The target is a type II toxin-antitoxin system HigB family toxin from Duganella.

Target sequence: MRLVSLKVLKDFCSRRPDASGSVRQWAQRIDSITPGNFSELRSFFGSVDHISPFTVFNLGGNKFRLIATVHYASGAVFIRWMLTHAEYDKWTRRYLQGKIKK

Starting binder, a nanobody numbered sequentially along its chain: QVQLQESGGGLVQPGGSLRLSCAASGTGFDDFWMGWYRQAPGKERELVASIFAKDDTTYAESVEGRFTISRDNVKNTLYLQMNSLKPEDTAMYYCRDRDTNSWGQGTQVTVSS

Modelled complex:
């Protein structure tokens, strides 16, 4: 699938160099697949959640969360956030409060 | 808009060496994820080598141990050192900046006795 907004990942790897290897592996896998729906996408990853309209990937053995919008028809992944586990806890509270721009 | 220009291709005998260069210029250039790809006639374009973040390198199995990717961030230049060249390495070689999804126009490598 085509990746959009790799800057989000660059900025995160700058502040968390320990994420670099798992981010690369995720990016390479996404680049090599063309799933038609969430069920197919999930078959390529060990742990993926759908939190409408977002798809949430676990990276680095659950240390990191990558949040994207996946457009299956156009074959594009828009990277929205790259977060630590603690940052993701804050994000989910804001999501439930309706404070996350969809 | 990033601009990529490959150079260093040519005709070389089997067992020979070449060094490819990719000069990057323009706005929006990012050295986060760059790579070399190749396309032989009648084949799909394939990844040869990539460099991710600072120094995380990946190689195709067919070139591992023979090719080395590197870059000079002062000159904004990506390199591919190709040693022990084989006829099956004959292809058009392309530089890619994955962040901008930009491609160079390519440089031909021909390995022939």
């Amino acid at each position: 699938m085509r990746l959009v907004s790799l800057k989000v990942l660059k900025d995160f790897c700058s502040r968390r160099p320990d994420a670099s290897g798992s981010v690369r592996q995720w990016a390479q896998r996404i680049d090599s697949i063309t799933p038609g729906n969430f069920s197919e996408l999930r078959s390529f990853f060990g742990s993926v959640d759908h939190i409408s309209p977002f798809t949430v990937f676990n990276l680095g053995g659950n240390k990191f969360r990558l949040i994207a919008t996946v457009h299956y028809a156009s074959g594009a992944v828009f990277i929205r956030w790259m977060l630590t586990h603690a940052e993701y806890d804050k994000w989910t509270r804001r999501y439930l409060q309706g404070k996350i721009k969809k | 808009q990033v601009q990529l220009q490959e150079s260093g291709g040519g005709l070389v005998q089997p067992g020979g060496s070449l060094r490819l260069s990719c000069a990057a210029s323009g706005t929006g250039f990012d050295d986060f994820w760059m790579g070399w790809y190749r396309q032989a006639p009648g084949k799909e374009r394939e990844l040869v080598a990539s460099i991710f973040a600072k120094d995380d390198t990946t190689y195709a199995e067919s070139v591992e141990g023979r090719f080395t990717i590197s870059r000079d961030n002062v000159k904004n230049t990506l390199y591919l050192q190709m040693n022990s060249l084989k006829p099956e390495d004959t292809a058009m070689y392309y530089c890619r900046d994955r962040d901008t999804n930009s491609w160079g126009q390519g440089t031909q490598v021909t390995v022939s006795s």

All structures and outcomes here are computed by a model, not measured in an assay.

Q: If a variant with isoleucine in place of the binder's Phe52 were made, would it be predicted to lose grip on the target?

A: Yes, its predicted grip loosens. In the starting design, which is the current lead, this CDR2 ring lies against the target's helical residues Val23 and Arg24. The variant cannot be reliably placed on the target, but a shorter, branched side chain may cover that surface less well.

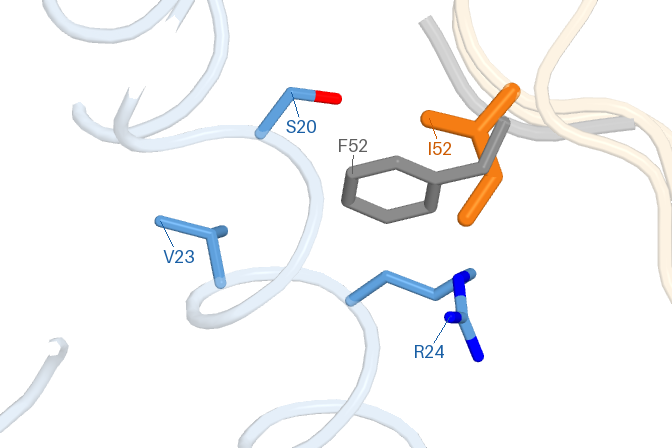
Isoleucine (orange) in place of Phe52 (gray), laid onto the earlier pose, with the target's Ser20, Val23 and Arg24 (blue). Dashes in these pictures mark polar contacts in a single prediction; the description keeps to bonds found in a majority of the models.

Q: Could arginine in place of Phe52 give the binder a tighter predicted hold?

A: No, a looser one, and the model settles on no clear pose. Arginine would put a positive charge beside the target's Arg24 and offer Val23 a poorer hydrophobic partner.

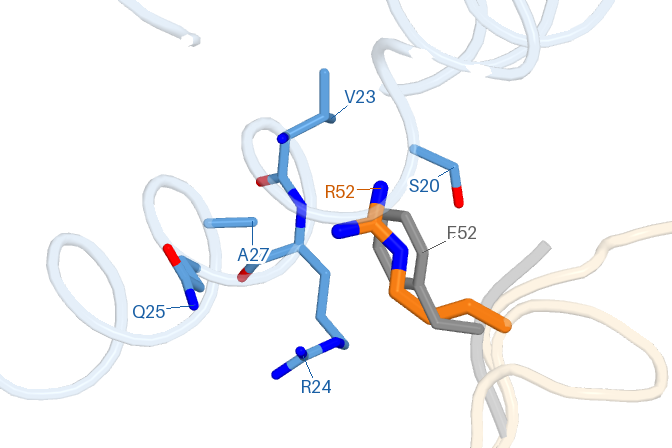
Arginine in place of Phe52, laid onto the earlier pose, with target residues including Val23, Arg24 and Ala27.

Q: Does glutamine in place of Ala53, in CDR2, weaken or strengthen predicted binding?

A: It weakens it. Alanine only grazes the target's Ser20, and the variant's placement is uncertain. There may be little room for a longer side chain here.

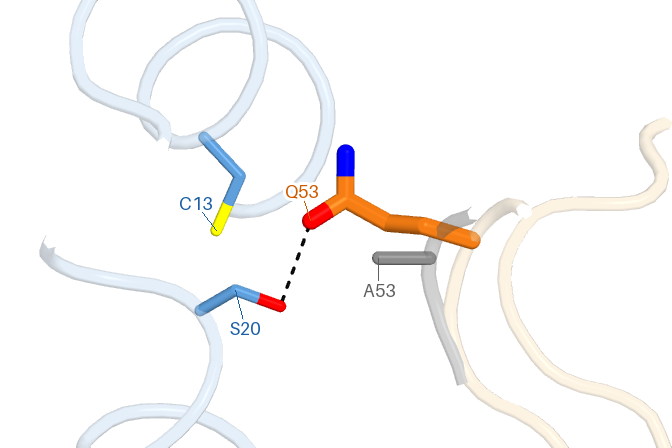
Glutamine in place of Ala53, with the target's Cys13 and Ser20.

Q: With isoleucine in place of Asp56, also in CDR2, would the binder be expected to lose grip?

A: Yes, the computed grip loosens. Aspartate rests against the target's Arg24 and forms a salt bridge with it. No dependable pose emerges for isoleucine, which can offer that arginine neither a charge nor a hydrogen bond.

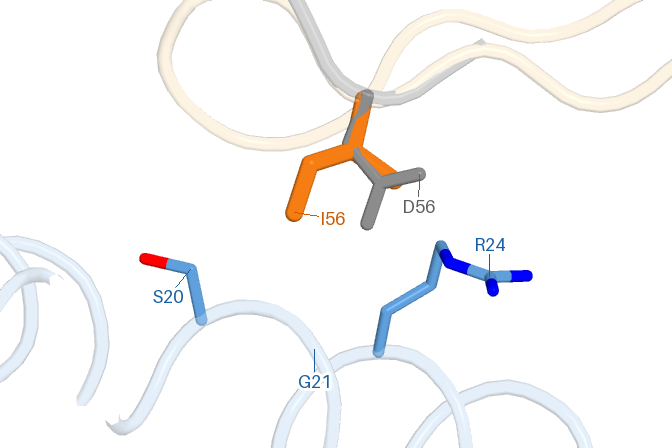
Isoleucine in place of Asp56, with the target's Ser20, Gly21 and Arg24.

Q: Could phenylalanine in place of Ser50, together with asparagine in place of Asp56, tighten the modelled hold?

A: No, the hold is looser and the pose unresolved. Ser50, in CDR2, just brushes the target's Gln28, so a ring may crowd that spot, while asparagine gives up the charge that pairs with Arg24. This variant cannot separate the two effects.

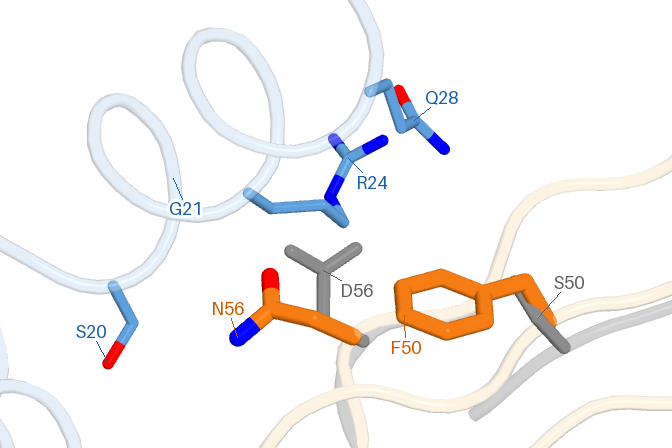
Phenylalanine in place of Ser50 and asparagine in place of Asp56, with target residues including Arg24 and Gln28.

Q: Does histidine in place of Arg98, in CDR3, weaken or strengthen predicted binding?

A: It strengthens it, and this variant becomes the current lead. Arg98 forms a salt bridge with the target's Asp31, whereas histidine only skims that residue and the target's Leu6. The binder's Arg96 takes over the bridge. The gain may arise because Arg96 is better placed for this pairing once the competing arginine is gone.

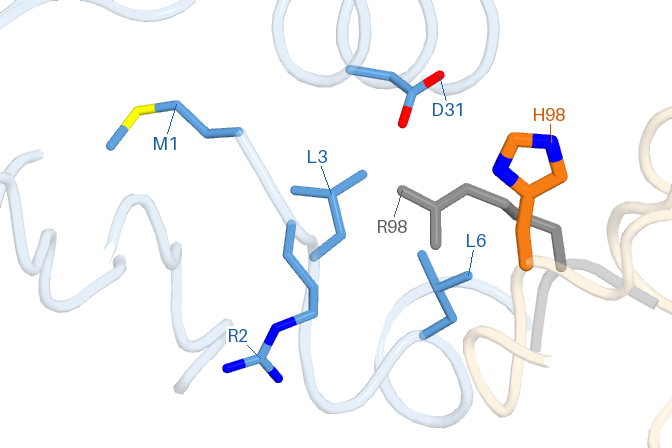
Histidine in place of Arg98, with target residues including Leu3, Leu6 and Asp31.

Q: If the current lead had leucine in place of Phe52, would it be predicted to lose grip?

A: Yes, its grip would loosen in the model, which finds no trustworthy pose. Leucine is hydrophobic but lacks the flat face that phenylalanine presents to the target's Val23 and Arg24, so shape seems to matter.

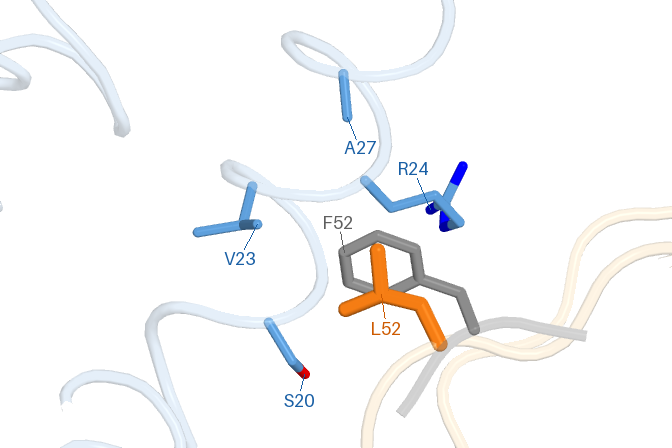
Leucine in place of Phe52, with the target's Ser20, Val23, Arg24 and Ala27.

Q: Could tyrosine in place of Asp56 give a tighter predicted hold?

A: No, a looser one. Aromatic rings can stack on arginine, but the model cannot place this variant with assurance. Tyrosine gives up the salt bridge to the target's Arg24 and may be too bulky for the site.

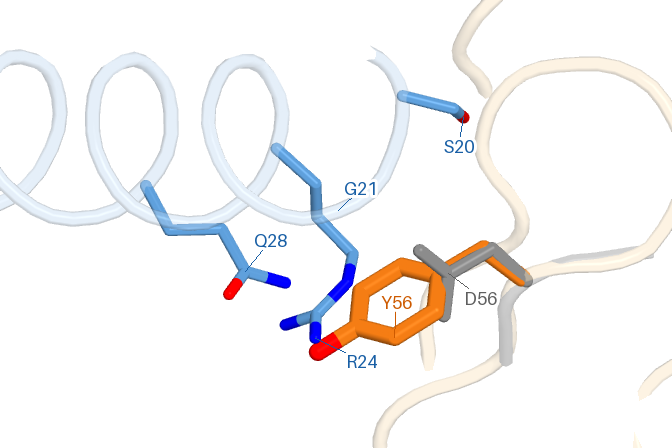
Tyrosine in place of Asp56, laid onto the earlier pose, with target residues including Arg24 and Gln28.

Q: Do isoleucine in place of Phe52 and lysine in place of Arg96, in CDR3, together weaken or strengthen predicted binding?

A: They weaken it greatly, leaving no clear pose. The ring against the target's Val23 and Arg24 is gone, and lysine, though positive, may not reproduce arginine's bridge to the target's Asp31. Isoleucine alone costs less in the starting design, which hints that lysine adds to the loss, but the backgrounds differ.

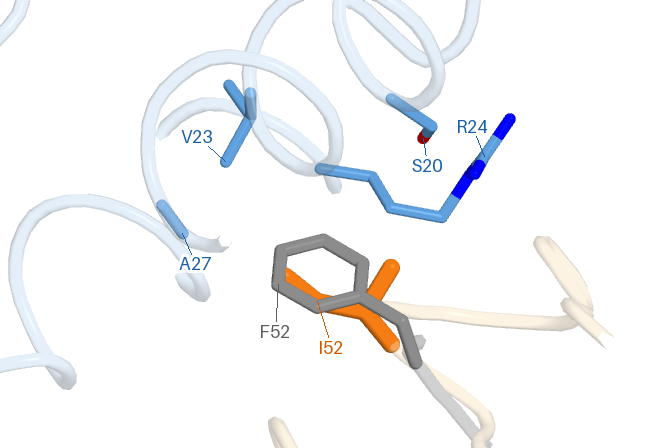
Isoleucine in place of Phe52, with the target's Ser20, Val23, Arg24 and Ala27.

Q: Would a variant with methionine in place of Phe52 be expected to lose grip?

A: Yes, its predicted grip loosens. Methionine still lies against the target's Val23 and Arg24, and the binder's Thr58 gains a hydrogen bond to Arg24. The contacts therefore do not explain the loss, though a flexible chain may fit less snugly than a rigid ring.

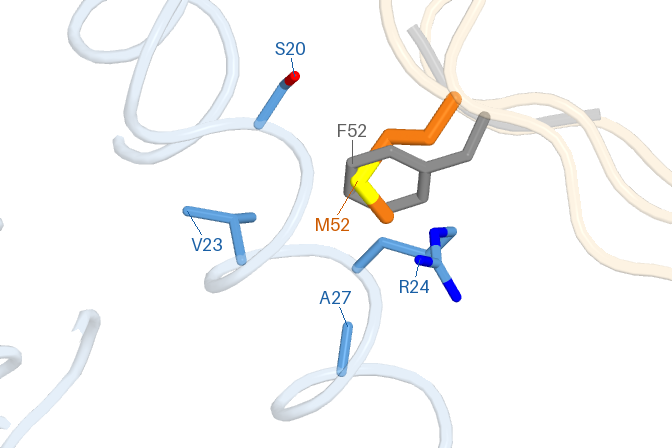
Methionine in place of Phe52, with the target's Ser20, Val23, Arg24 and Ala27.

Q: Could tyrosine in place of Phe52 tighten the computed hold?

A: No, the hold is far looser and the placement doubtful. Tyrosine keeps the ring and adds only a hydroxyl. That suggests the space by the target's Val23 and Arg24 cannot accommodate either the extra length or a polar tip.

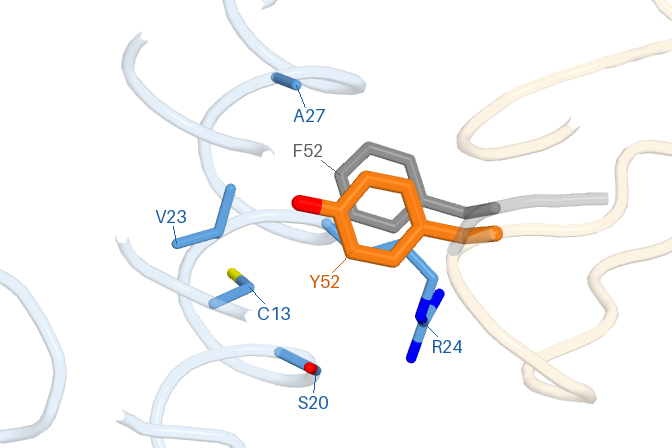
Tyrosine in place of Phe52, with target residues including Cys13, Val23 and Arg24.

Q: Does isoleucine in place of Arg96 weaken or strengthen predicted binding?

A: It weakens it sharply, and no reliable pose remains. Isoleucine cannot form arginine's salt bridge to the target's Asp31. With histidine at binder position 98, the neighboring arginine that could stand in is also absent.

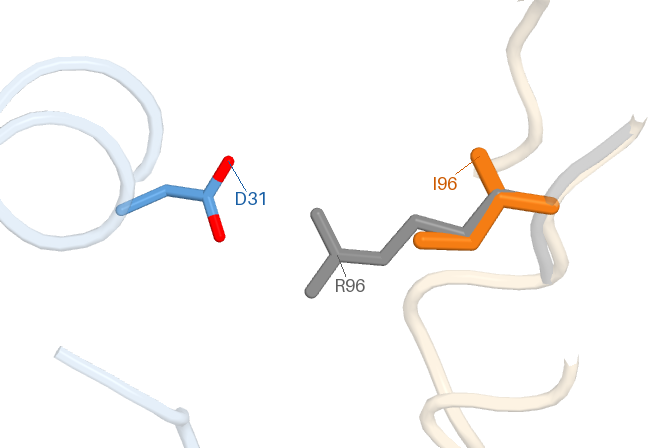
Isoleucine in place of Arg96, laid onto the earlier pose, with the target's Asp31.

Q: If a variant had glutamate in place of Phe52 and histidine in place of Arg96, would it be predicted to lose grip?

A: Yes, its modelled grip loosens a great deal, with the pose left undetermined. Glutamate might pair with the target's Arg24 but is a poor cover for Val23. Histidine is short and mostly neutral, so it is unlikely to keep the bridge to the target's Asp31. Either replacement could be responsible, or both.

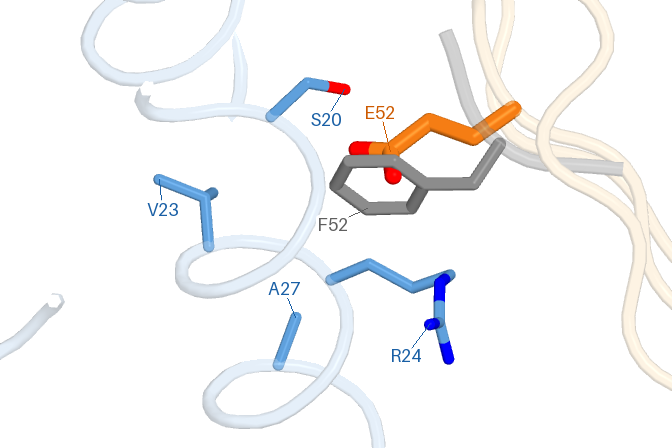
Glutamate in place of Phe52, laid onto the earlier pose, with target residues including Val23 and Arg24.

Q: Could lysine in place of Phe32, in CDR1, give a tighter predicted hold?

A: No, a much looser one. Phenylalanine nestles against Leu9 and Lys10 on a target helix. The variant has no convincing pose, plausibly because lysine removes a hydrophobic face and brings a like charge near Lys10.

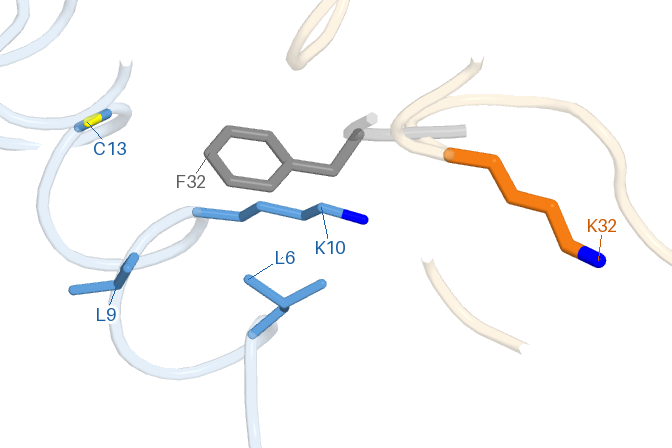
Lysine in place of Phe32, with the target's Leu6, Leu9, Lys10 and Cys13.

Q: Do asparagine in place of Asp56 and alanine in place of Asp99, in CDR3, together weaken or strengthen predicted binding?

A: Neither; it is about steady, and the current lead stays. Asparagine remains against the target's Arg24 without the salt bridge, and alanine barely reaches the target's Leu6, on which Asp99 rests. Meanwhile the binder's Phe32 gains contact with the target's Cys13, and its Thr58 hydrogen-bonds to Arg24. Neither aspartate seems indispensable, although gains and losses may be cancelling.

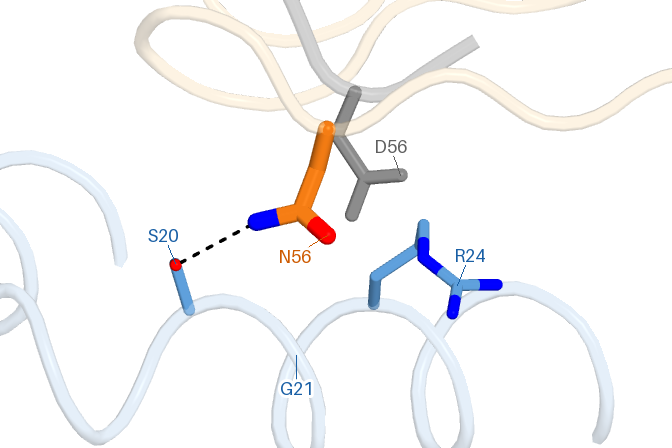
Asparagine in place of Asp56, with the target's Ser20, Gly21 and Arg24.

Q: With glycine in place of Asp56 and serine in place of Asn101, in CDR3, would the binder be expected to lose grip?

A: Yes, the predicted grip loosens and the pose becomes uncertain. Glycine leaves no side chain to meet the target's Arg24, and serine may fall short of the target's Arg2, which Asn101 touches. The share due to each is unknown.

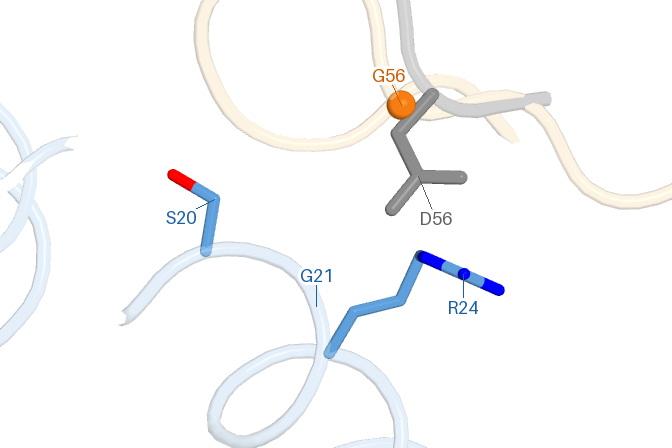
Glycine in place of Asp56, with the target's Ser20, Gly21 and Arg24.

Q: Could tryptophan in place of Asp99 tighten the modelled hold?

A: Yes, the hold is far tighter, and this variant becomes the current lead, keeping His98. Where aspartate meets only the target's Leu6, tryptophan spreads across Leu6, Lys7 and Lys10. Its broad ring probably suits the leucine and the hydrocarbon stems of the lysines. The binder's Ser50 also gains a hydrogen bond to the target's Gln28, while the binder's own Asp31 loses a salt bridge to the target's Lys10.

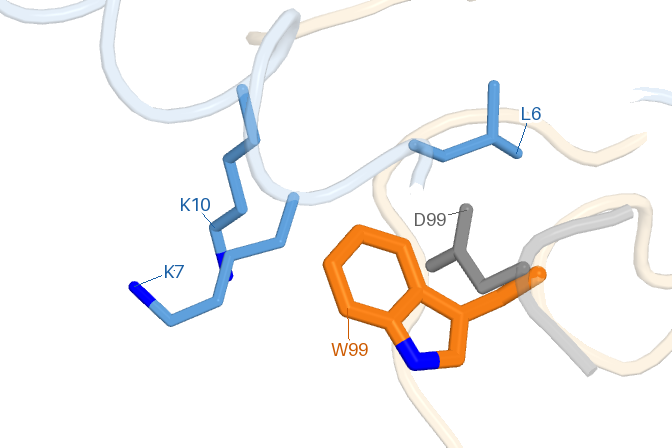
Tryptophan in place of Asp99, with the target's Leu6, Lys7 and Lys10.

Q: Do threonine in place of Asp56 and serine in place of Thr58, both in CDR2, weaken or strengthen predicted binding?

A: They strengthen it, and both join the current lead. Thr56 has no salt bridge but sits against the target's Ser20 as well as Arg24. Thr58 hydrogen-bonds to the target's Arg24 and Gln28; serine keeps only the Arg24 bond and also lies against that residue. Elsewhere in the binder, Phe32 gains contact with the target's Cys13 and framework Leu47 with Gln28, while Ser50 loses its bond to Gln28. Small polar side chains may let the loop seat better, but neither replacement can be credited alone.

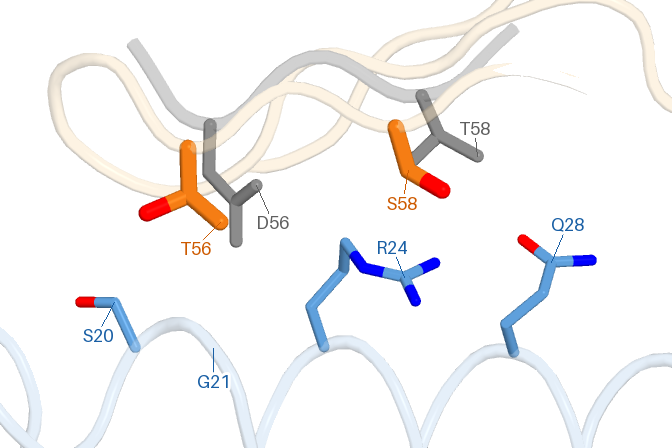
Threonine in place of Asp56 and serine in place of Thr58, with the target's Ser20, Gly21, Arg24 and Gln28.

Q: If a variant with tryptophan in place of Arg96 were made, would it be predicted to lose grip?

A: Yes, its computed grip loosens drastically, so the current lead stays. The model offers no firm pose. Like isoleucine, tryptophan cannot form a salt bridge with the target's Asp31, and its bulk evidently does not compensate.

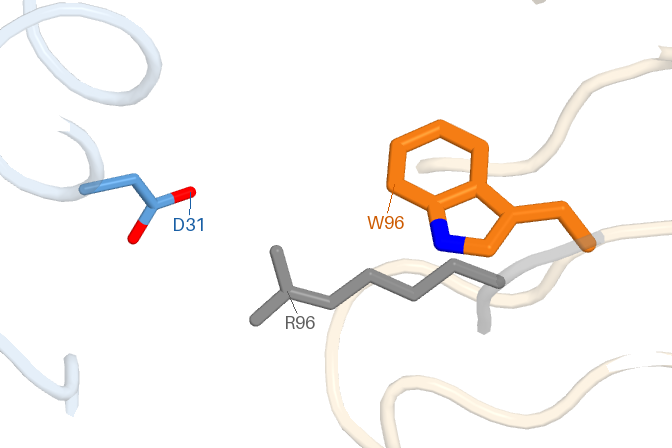
Tryptophan in place of Arg96, with the target's Asp31.

The best design overall carries Thr56, Ser58, His98 and Trp99. It is predicted to bind far better than the starting design, with a confidently modelled interface.

Final sequence: QVQLQESGGGLVQPGGSLRLSCAASGTGFDDFWMGWYRQAPGKERELVASIFAKDTTSYAESVEGRFTISRDNVKNTLYLQMNSLKPEDTAMYYCRDHWTNSWGQGTQVTVSS

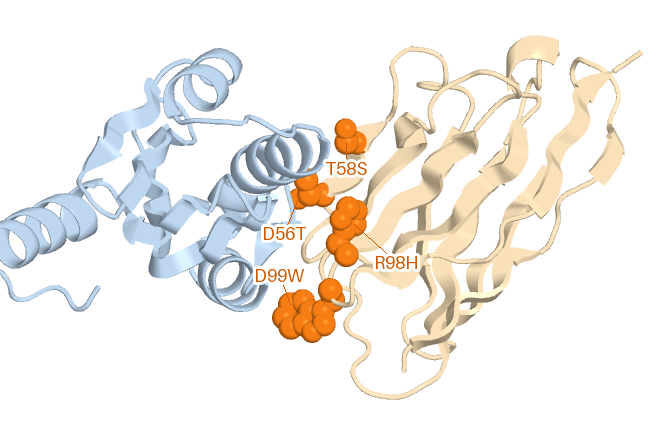
The whole final complex, with the target in pale blue, the binder in pale orange and the side chains that differ from the start as orange spheres.

On this largely helical surface, the predictions favor aromatic side chains at particular binder positions. Phe32 covers the target's Leu9, Lys10 and Cys13, and Trp99 covers Leu6, Lys7 and Lys10. Phe52 lies on the target's Val23 and Arg24, where no tested substitute matches it. Trp33 spans the target's Leu3, Leu6, Ala27, Gln28 and Asp31, and Leu47 meets Gln28, though neither binder position is varied.

Among polar contacts, the predictions favor Arg96 as the partner for the target's Asp31, with histidine rather than a second arginine at binder position 98. Around the target's Arg24 they favor small polar side chains, with Thr56 and Ser58 together outperforming the original pair and its salt bridge. The binder's Asp30 keeps an untested salt bridge to the target's Lys10.

The predictions argue against replacing the binder's Phe52 or Arg96, even with close relatives, and against lysine at 32, glutamine at 53, and isoleucine or tyrosine at 56. Phenylalanine at 50, glycine at 56 and serine at 101 are also suspect, but each appears only alongside another replacement.